Engineer: The target is a bacterial helix-turn-helix regulatory protein of the LysR family, from Pseudomonadota.

Target sequence: MADSADIRFLLVIQDSGSLTAASRKLGLSPSAVTQRLQQLEKKLATRLVDRTARTLRFTEEGQLLCRRGADLIQQFDALFEHVRHRRGRLTHVLA

Starting nanobody, numbered sequentially along the chain: QVQLQESGGGLVQPGGSLRLSCAASGTGFDLFYMGWYRQAPGKERELVASIIGSSNTKYAESVEGRFTISRDNVKNTLYLQMNSLKPEDTAMYYCRDYTTGSWGQGTQVTVSS

Backbone model:
Amino acid sequence: MADSADIRFLLVIQDSGSLTAASRKLGLSPSAVTQRLQQLEKKLATRLVDRTARTLRFTEEGQLLCRRGADLIQQFDALFEHVRHRRGRLTHVLA
Amino acid sequence: QVQLQESGGGLVQPGGSLRLSCAASGTGFDLFYMGWYRQAPGKERELVASIIGSSNTKYAESVEGRFTISRDNVKNTLYLQMNSLKPEDTAMYYCRDYTTGSWGQGTQVTVSS
């Protein structure tokens, strides 16, 4: 089952512009990055990165996942920010 | 530990522009997932804009089309370009690093005729 860590991984690849640059940012070998990307594509039964391109290129499905996934991550954090804001006021009072 | 320092706030007339900067320093830091928040007196802190990765941005409805979030990885600096400023944009503005959960101390923006 894909999760938010998979979305974050894909966004790091997109931000880095190459699998080699992404491997340095992720602290993984280039082969480990490739393997993790292949596992994600298998989980989703779809290609996310065009392997025939000379430069790193996302498929339409890959681009959609990055856009919608980033929005979901940002919305998810906004929800927890609201909860933490309320807790922050309580923590100061209770402490 | 990450240190975040905002700057660029000030007093500006309605319709004016300001660019806020958030300089990041410390170990274990990158600008991968960052945001700008604001808090007006008596109100809750609210998200203004966020950026994750290279091009994934989100804006509060009240600022969309007027504000632009960006980053410069060479300078380790996050920016907020604020155009067409309105009195309701008056607030203390904070930057946040979502990776570490860190906040800056804030920079005041006052929009007044």

Analyst: All structures and changes in binding here are computed predictions, not measurements.

Engineer: What does T to W at position 99 of the binder's CDR3 do?

Analyst: Predicted binding is essentially unchanged, so T99 stays. Threonine has no stable contact with the target, and tryptophan only grazes the target's R8. Binder N56 gains a backbone hydrogen bond to target Q74, without evident benefit.

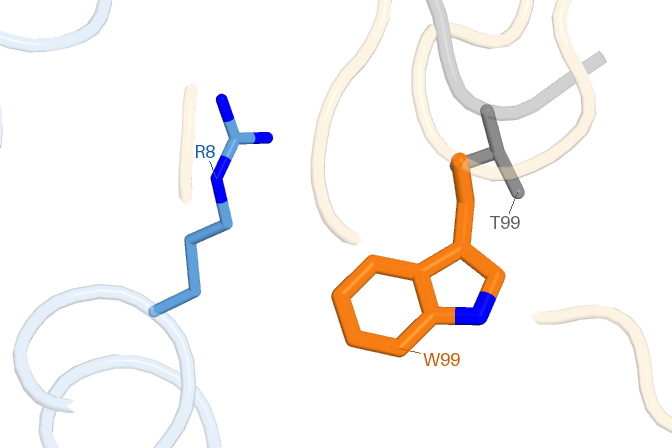
T to W at position 99 near target R8, with the old side chain gray, the new one orange and target residues blue. Only one of the repeated predictions is pictured each time, with dashes for its possible hydrogen bonds; the description keeps to bonds found in a majority of the models.

Engineer: And N to Y at position 56, in CDR2?

Analyst: That is expected to enhance affinity greatly, and the variant becomes the parent sequence. Asparagine rests against only the target's A70. Tyrosine reaches L11, Q14, C66 and R67 as well, hydrogen bonds to Q14 and makes a backbone hydrogen bond to Q74. Its ring probably fills a partly nonpolar patch that asparagine is too small to cover.

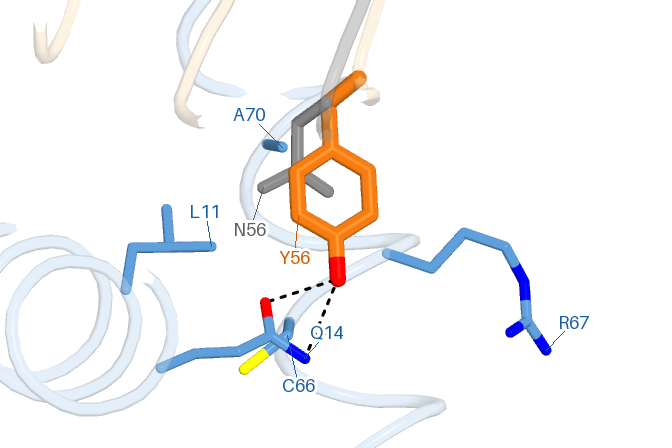
N to Y at position 56, with target L11, Q14, C66, R67 and A70.

Engineer: What about S to G at position 50, also in CDR2?

Analyst: The calculation disfavors it, and we keep serine. S50 hydrogen bonds to the target's Q74, whereas glycine, lacking a hydroxyl, hardly reaches that residue. Binder Q39 and E44 pick up contacts around target H82, H85 and R86, but apparently these do not compensate.

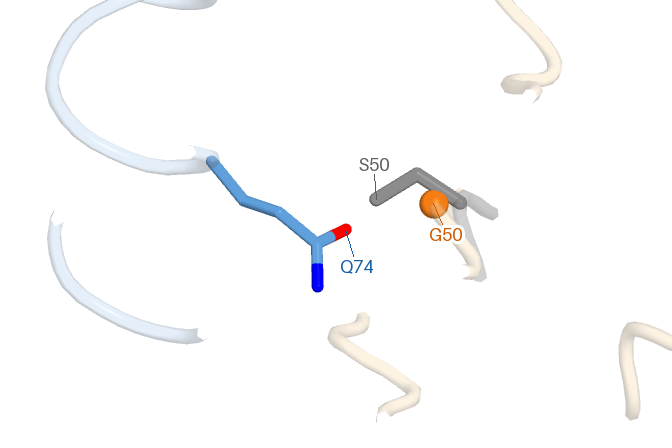
S to G at position 50, beside target Q74.

Engineer: How does I to L at position 52 fare?

Analyst: It is predicted to diminish binding, so isoleucine remains. I52, in CDR2, lies against the target's A70, I73 and Q74. Leucine keeps these and adds L11, while binder Y98 loses touch with target D77. The local contacts do not explain the decline, though the different branching may alter the fit.

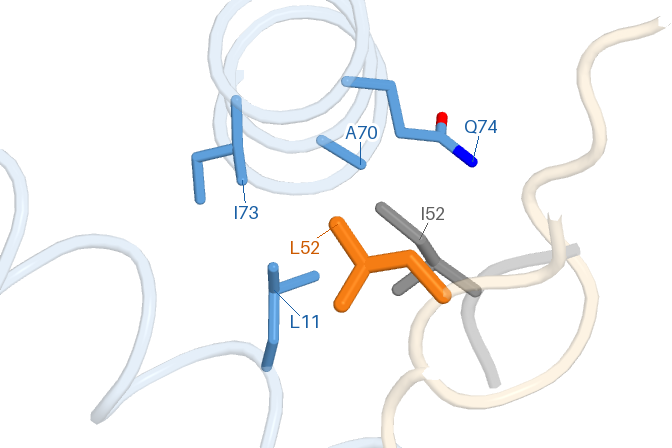
I to L at position 52, with target L11, A70, I73 and Q74.

Engineer: Suppose we change Y to R at position 56?

Analyst: That variant is far less likely to bind, by the model, and is dropped. No reliable placement on the target emerges, so arginine's contacts are unknown. Plausibly, a flexible, charged chain is a poor substitute for a ring lying against target L11 and A70, especially with the positive R67 nearby.

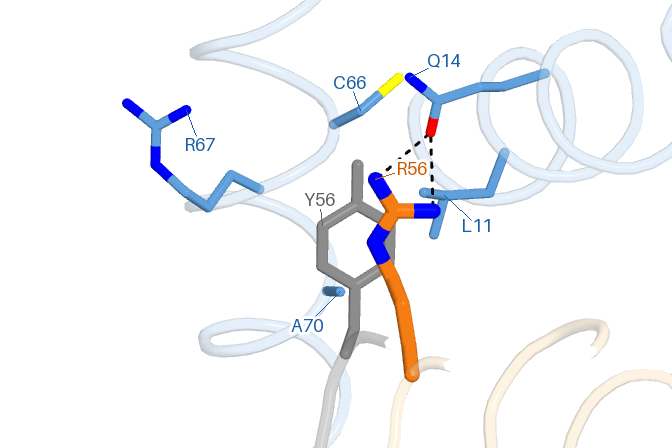
Y to R at position 56, with target L11, Q14, C66, R67 and A70.

Engineer: What if we combine F to Y at position 32, Y to K at position 33 and G to R at position 53?

Analyst: Together they are expected to reduce affinity sharply, and none is kept. In the parent sequence's CDR1, F32 contacts the target's nonpolar L11 and V12, while Y33 lies along I73, Q74 and D77, hydrogen bonding to D77. G53, in CDR2, just brushes target D15. The variant cannot be positioned with confidence, and no single mutation can be blamed.

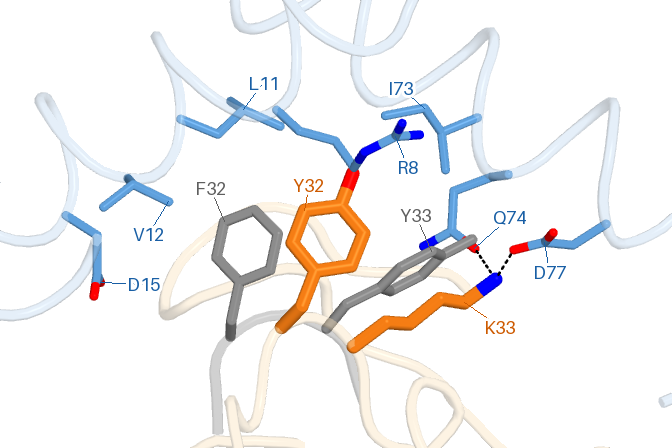
Y to K at position 33 and F to Y at position 32, with target R8, L11, V12, D15, I73, Q74 and D77.

Engineer: How about F to Y at position 32 with S to G at position 50 and Y to D at position 98?

Analyst: This set is strongly disfavored by the calculation, so the parent sequence stands. Again the binding arrangement is uncertain. Glycine removes the hydroxyl that bonds to target Q74, a change already unfavorable alone. Aspartate could be repelled by target D77, which binder Y98 touches, and tyrosine adds a polar group near target L11 and V12. Their shares cannot be separated.

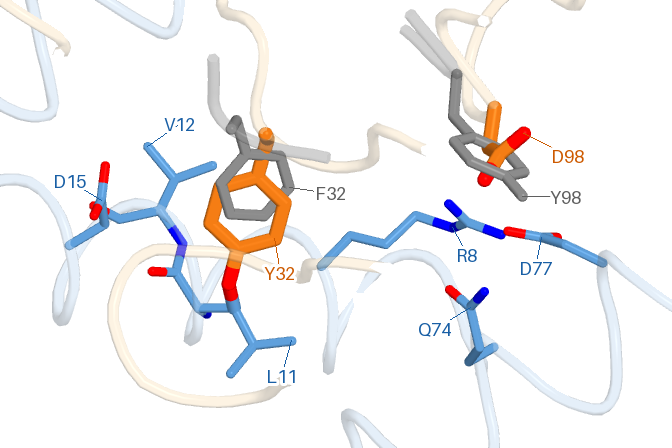
F to Y at position 32 and Y to D at position 98, with target R8, L11, V12, D15, Q74 and D77.

Engineer: What happens with Y to R at position 98 alone?

Analyst: It is predicted to boost binding, and R98 joins Y56 in the parent sequence. At this CDR3 position, tyrosine leans on the target's D77, whereas arginine forms a salt bridge with E81. A long, positive side chain seems well suited to this acidic stretch of helix.

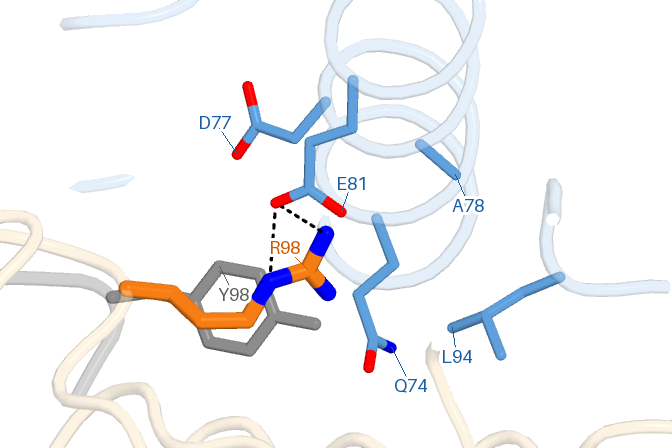
Y to R at position 98, with target Q74, D77, A78 and E81.

Engineer: And Y to H at position 56, K to V at position 58 and R back to Y at position 98?

Analyst: The model makes that variant less likely to bind, so we discard it. Histidine preserves the hydrogen bonds of Y56 but loses close contact with target Q14 and R67. Valine, in CDR2, still touches target Q74 but gives up lysine's salt bridge with D71. Y98 trades the bridge to target E81 for contact with D77. The binder also shifts, and its Y37 loses a hydrogen bond to E81. Undoing R98 probably contributes, while the other effects are not isolated.

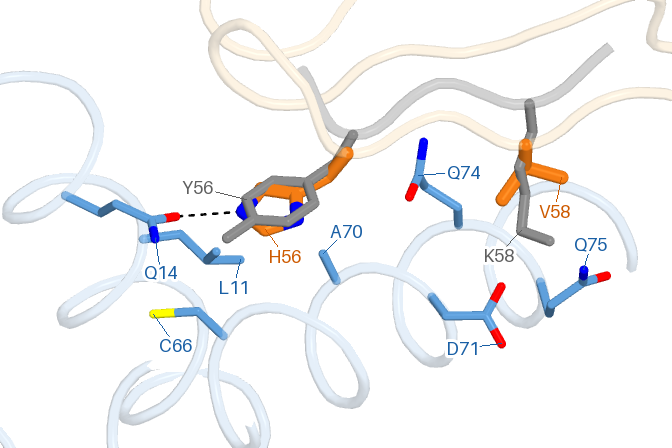
Y to H at position 56 and K to V at position 58, with target L11, Q14, C66, A70, D71, Q74 and Q75.

Engineer: What does I to Y at position 51, in CDR2, give?

Analyst: A large drop in expected affinity, so isoleucine stays. I51 scarcely meets the target's Q74, and the variant has no dependable docked structure. Direct contacts do not account for this. Position 51 usually faces into a nanobody's core, where tyrosine could disturb the loop's support.

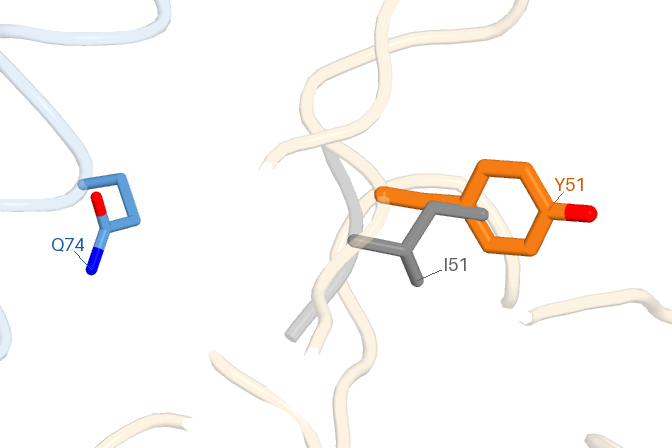
I to Y at position 51, near target Q74.

Engineer: What about D to Y at position 30, Y to R at position 33 and T to E at position 99 together?

Analyst: The calculation favors the combination, and all three enter the parent sequence. D30, in CDR1, has a salt bridge with target K25 but sits near the like-charged D15. Tyrosine instead lies against V12, D15 and K25, and hydrogen bonds to D15. R33 retains contact with target I73 and D77, lets go of Q74, and replaces a hydrogen bond to D77 with a salt bridge. E99 forms a salt bridge with target R8, where threonine had no lasting partner.

Nearby, binder F32 moves its contact from target D15 to R8, and binder R98 gains contact with D77. Better charge matching is a reasonable explanation, but this variant cannot apportion the credit.

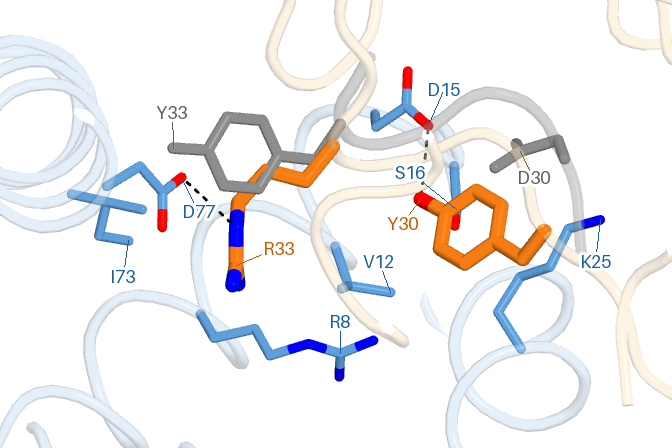
Y to R at position 33 and D to Y at position 30, with target R8, V12, D15, S16, K25, I73 and D77.

Engineer: How does I to Y at position 51 do in this parent sequence?

Analyst: It is predicted to diminish binding greatly here too, and is rejected. Either side chain only skims target Q74, but with tyrosine the binder shifts. Its R33 loses close contact with target D77, Y37 its hydrogen bond to E81, and E44 its contact with H85. That suggests an indirect effect on how the binder sits.

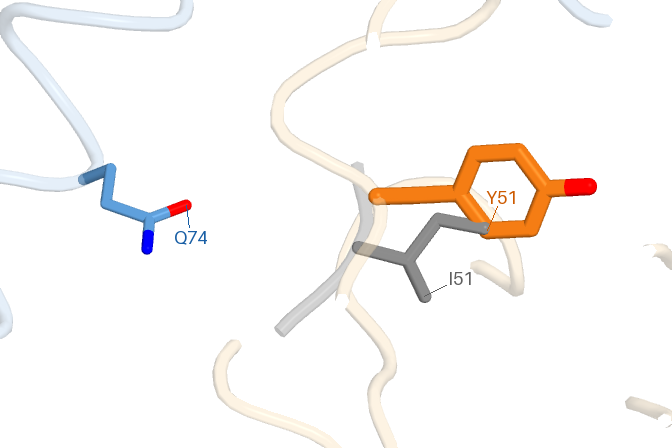
I to Y at position 51 in the updated parent sequence, near target Q74.

Engineer: And R to K at position 96, in CDR3?

Analyst: Expected affinity stays about level, and R96 is retained. Both residues form a salt bridge with the target's E81. Lysine avoids arginine's closeness to the positive target R84, with no clear benefit. The shared charge appears to matter more than the shape.

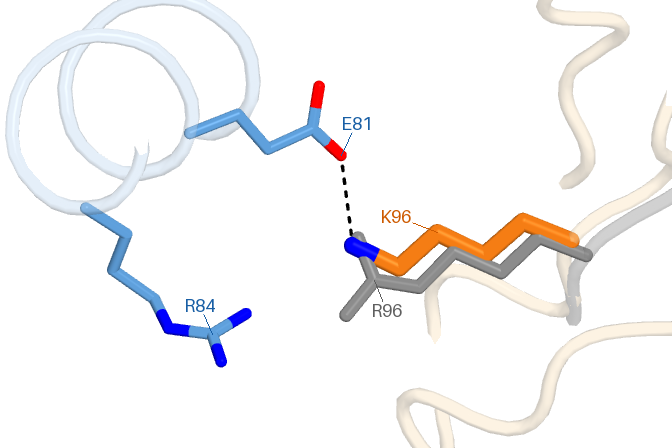
R to K at position 96, with target E81 and R84.

Engineer: What comes of Y to M at position 56?

Analyst: That is expected to reduce affinity, so we keep tyrosine. Methionine touches target A70 and Q74 but loses L11, C66, R67 and the hydrogen bonds of Y56. Binder S55 gains a hydrogen bond to target Q14, and binder E44 a salt bridge with R89, evidently not enough. Hydrophobicity alone seems unable to replace a broad ring with a polar tip.

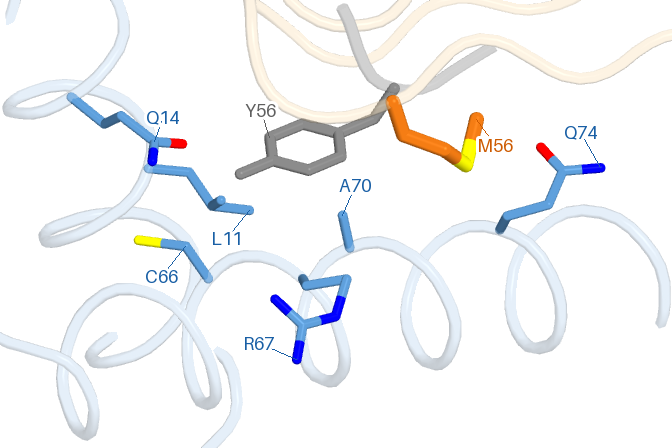
Y to M at position 56, with target L11, Q14, C66, R67, A70 and Q74.

Engineer: Suppose we make F to L at position 32, I to L at position 51 and G to H at position 53?

Analyst: The variant is much less likely to bind, by the model, and the parent sequence is unchanged. L32 keeps phenylalanine's contacts with target R8, L11 and V12, and position 51 remains marginal to Q74. H53 even adds contact with target L11 and D15 and a hydrogen bond to Q14. However, the binder moves, and its R33 no longer nestles against target D77. The local contacts do not explain so large a loss or identify the mutation responsible.

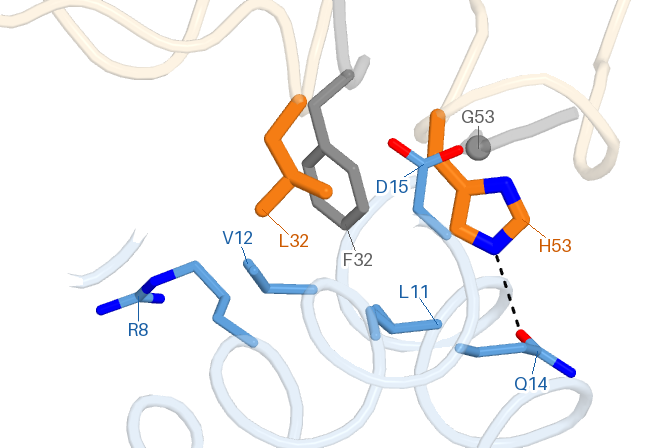
F to L at position 32 and G to H at position 53, with target R8, L11, V12, Q14 and D15.

Engineer: What about E to Y at position 99?

Analyst: The calculation strongly disfavors it, so glutamate stays. E99 lies against the target's R8 in a salt bridge, while tyrosine finds no consistent partner. Binder R33 also loses close contact with target D77. Since tryptophan earlier offered nothing over threonine, this position appears to reward negative charge rather than aromatic bulk.

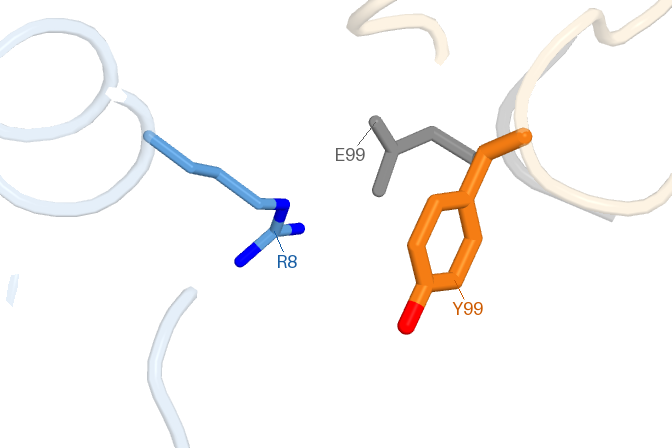
E to Y at position 99, beside target R8.

Engineer: And F to G at position 32?

Analyst: Predicted binding falls steeply, and F32 is kept. The ring covers target R8, L11 and V12, and glycine holds none of them. Binder S54 gains a hydrogen bond to target D15, but framework R71 loses its salt bridge there, and binder R33 loosens against D77. The ring probably both buries nonpolar surface and steadies neighboring contacts.

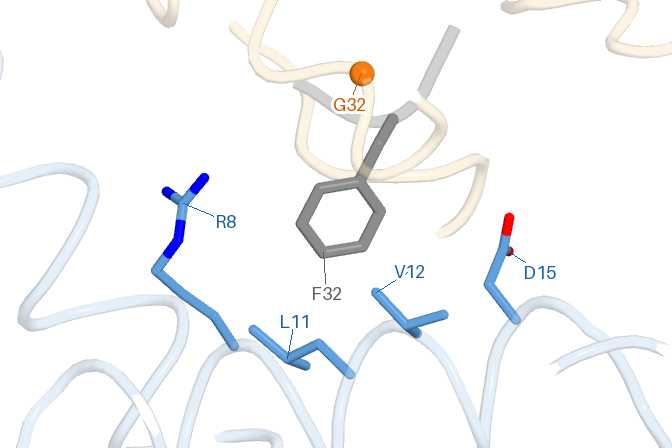
F to G at position 32, with target R8, L11, V12 and D15.

Engineer: What does S to R at position 50 do?

Analyst: It is predicted to diminish binding, so serine remains. S50 hydrogen bonds to target Q74. Arginine lies against Q74, bonds to its backbone and adds a salt bridge with E81, while binder R33 loses close contact with D77. Binder R96 and R98 already pair with E81, so another arginine may crowd the site. With glycine also disfavored, a small polar residue seems to fit best.

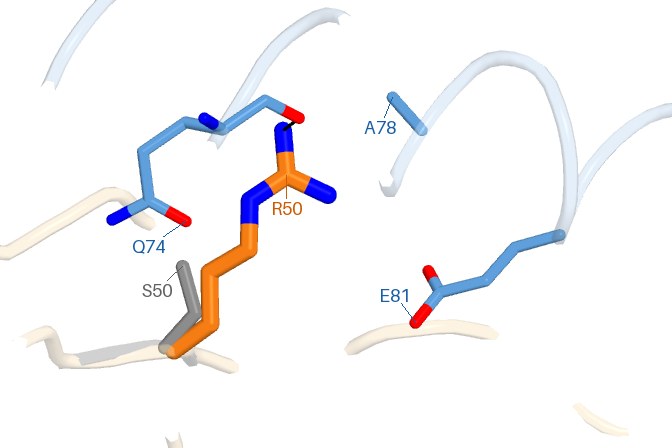
S to R at position 50, with target Q74, A78 and E81.

Engineer: Which design is best overall?

Analyst: The one carrying D to Y at position 30, Y to R at position 33, N to Y at position 56, Y to R at position 98 and T to E at position 99. It is predicted to bind far better than the starting nanobody, with a confidently modelled interface.

Its sequence is: QVQLQESGGGLVQPGGSLRLSCAASGTGFYLFRMGWYRQAPGKERELVASIIGSSYTKYAESVEGRFTISRDNVKNTLYLQMNSLKPEDTAMYYCRDRETGSWGQGTQVTVSS

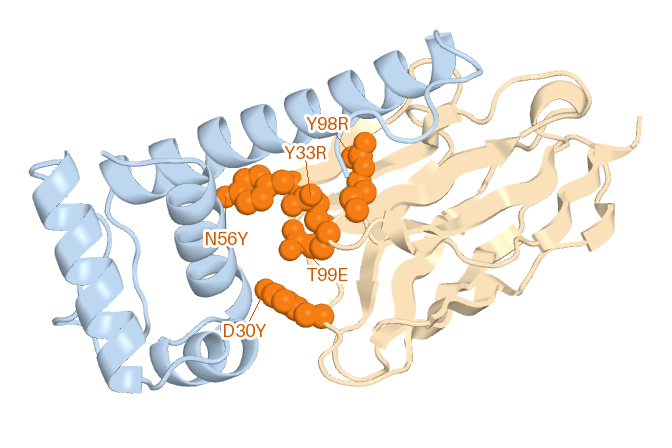
The whole final complex, with the target pale blue, the binder pale orange and side chains that differ from the start as orange spheres.

Engineer: What does this target want from a binder?

Analyst: The predictions favor aromatic cover on its helices, with matched charges alongside. Binder Y56 spans the target patch around L11, Q14, C66, R67 and A70, and F32 covers R8, L11 and V12. Binder I52 fits against target A70 and I73, and the small S50 hydrogen bonds to Q74.

For the target's acidic D77 and E81, the predictions favor positive side chains: arginine at binder position 98 and either arginine or lysine at 96. Target R8 is best met by glutamate at 99. Binder Y30, at target D15, and R33, at D77, fit the picture but are supported only as part of a combination. Binder K58 and R71 supply salt bridges to target D71 and D15.

The predictions argue against removing the rings at binder positions 32 and 56, or putting tyrosine at 51 or 99, leucine at 52, or glycine or arginine at 50. Added contacts often bring no predicted gain when established ones loosen.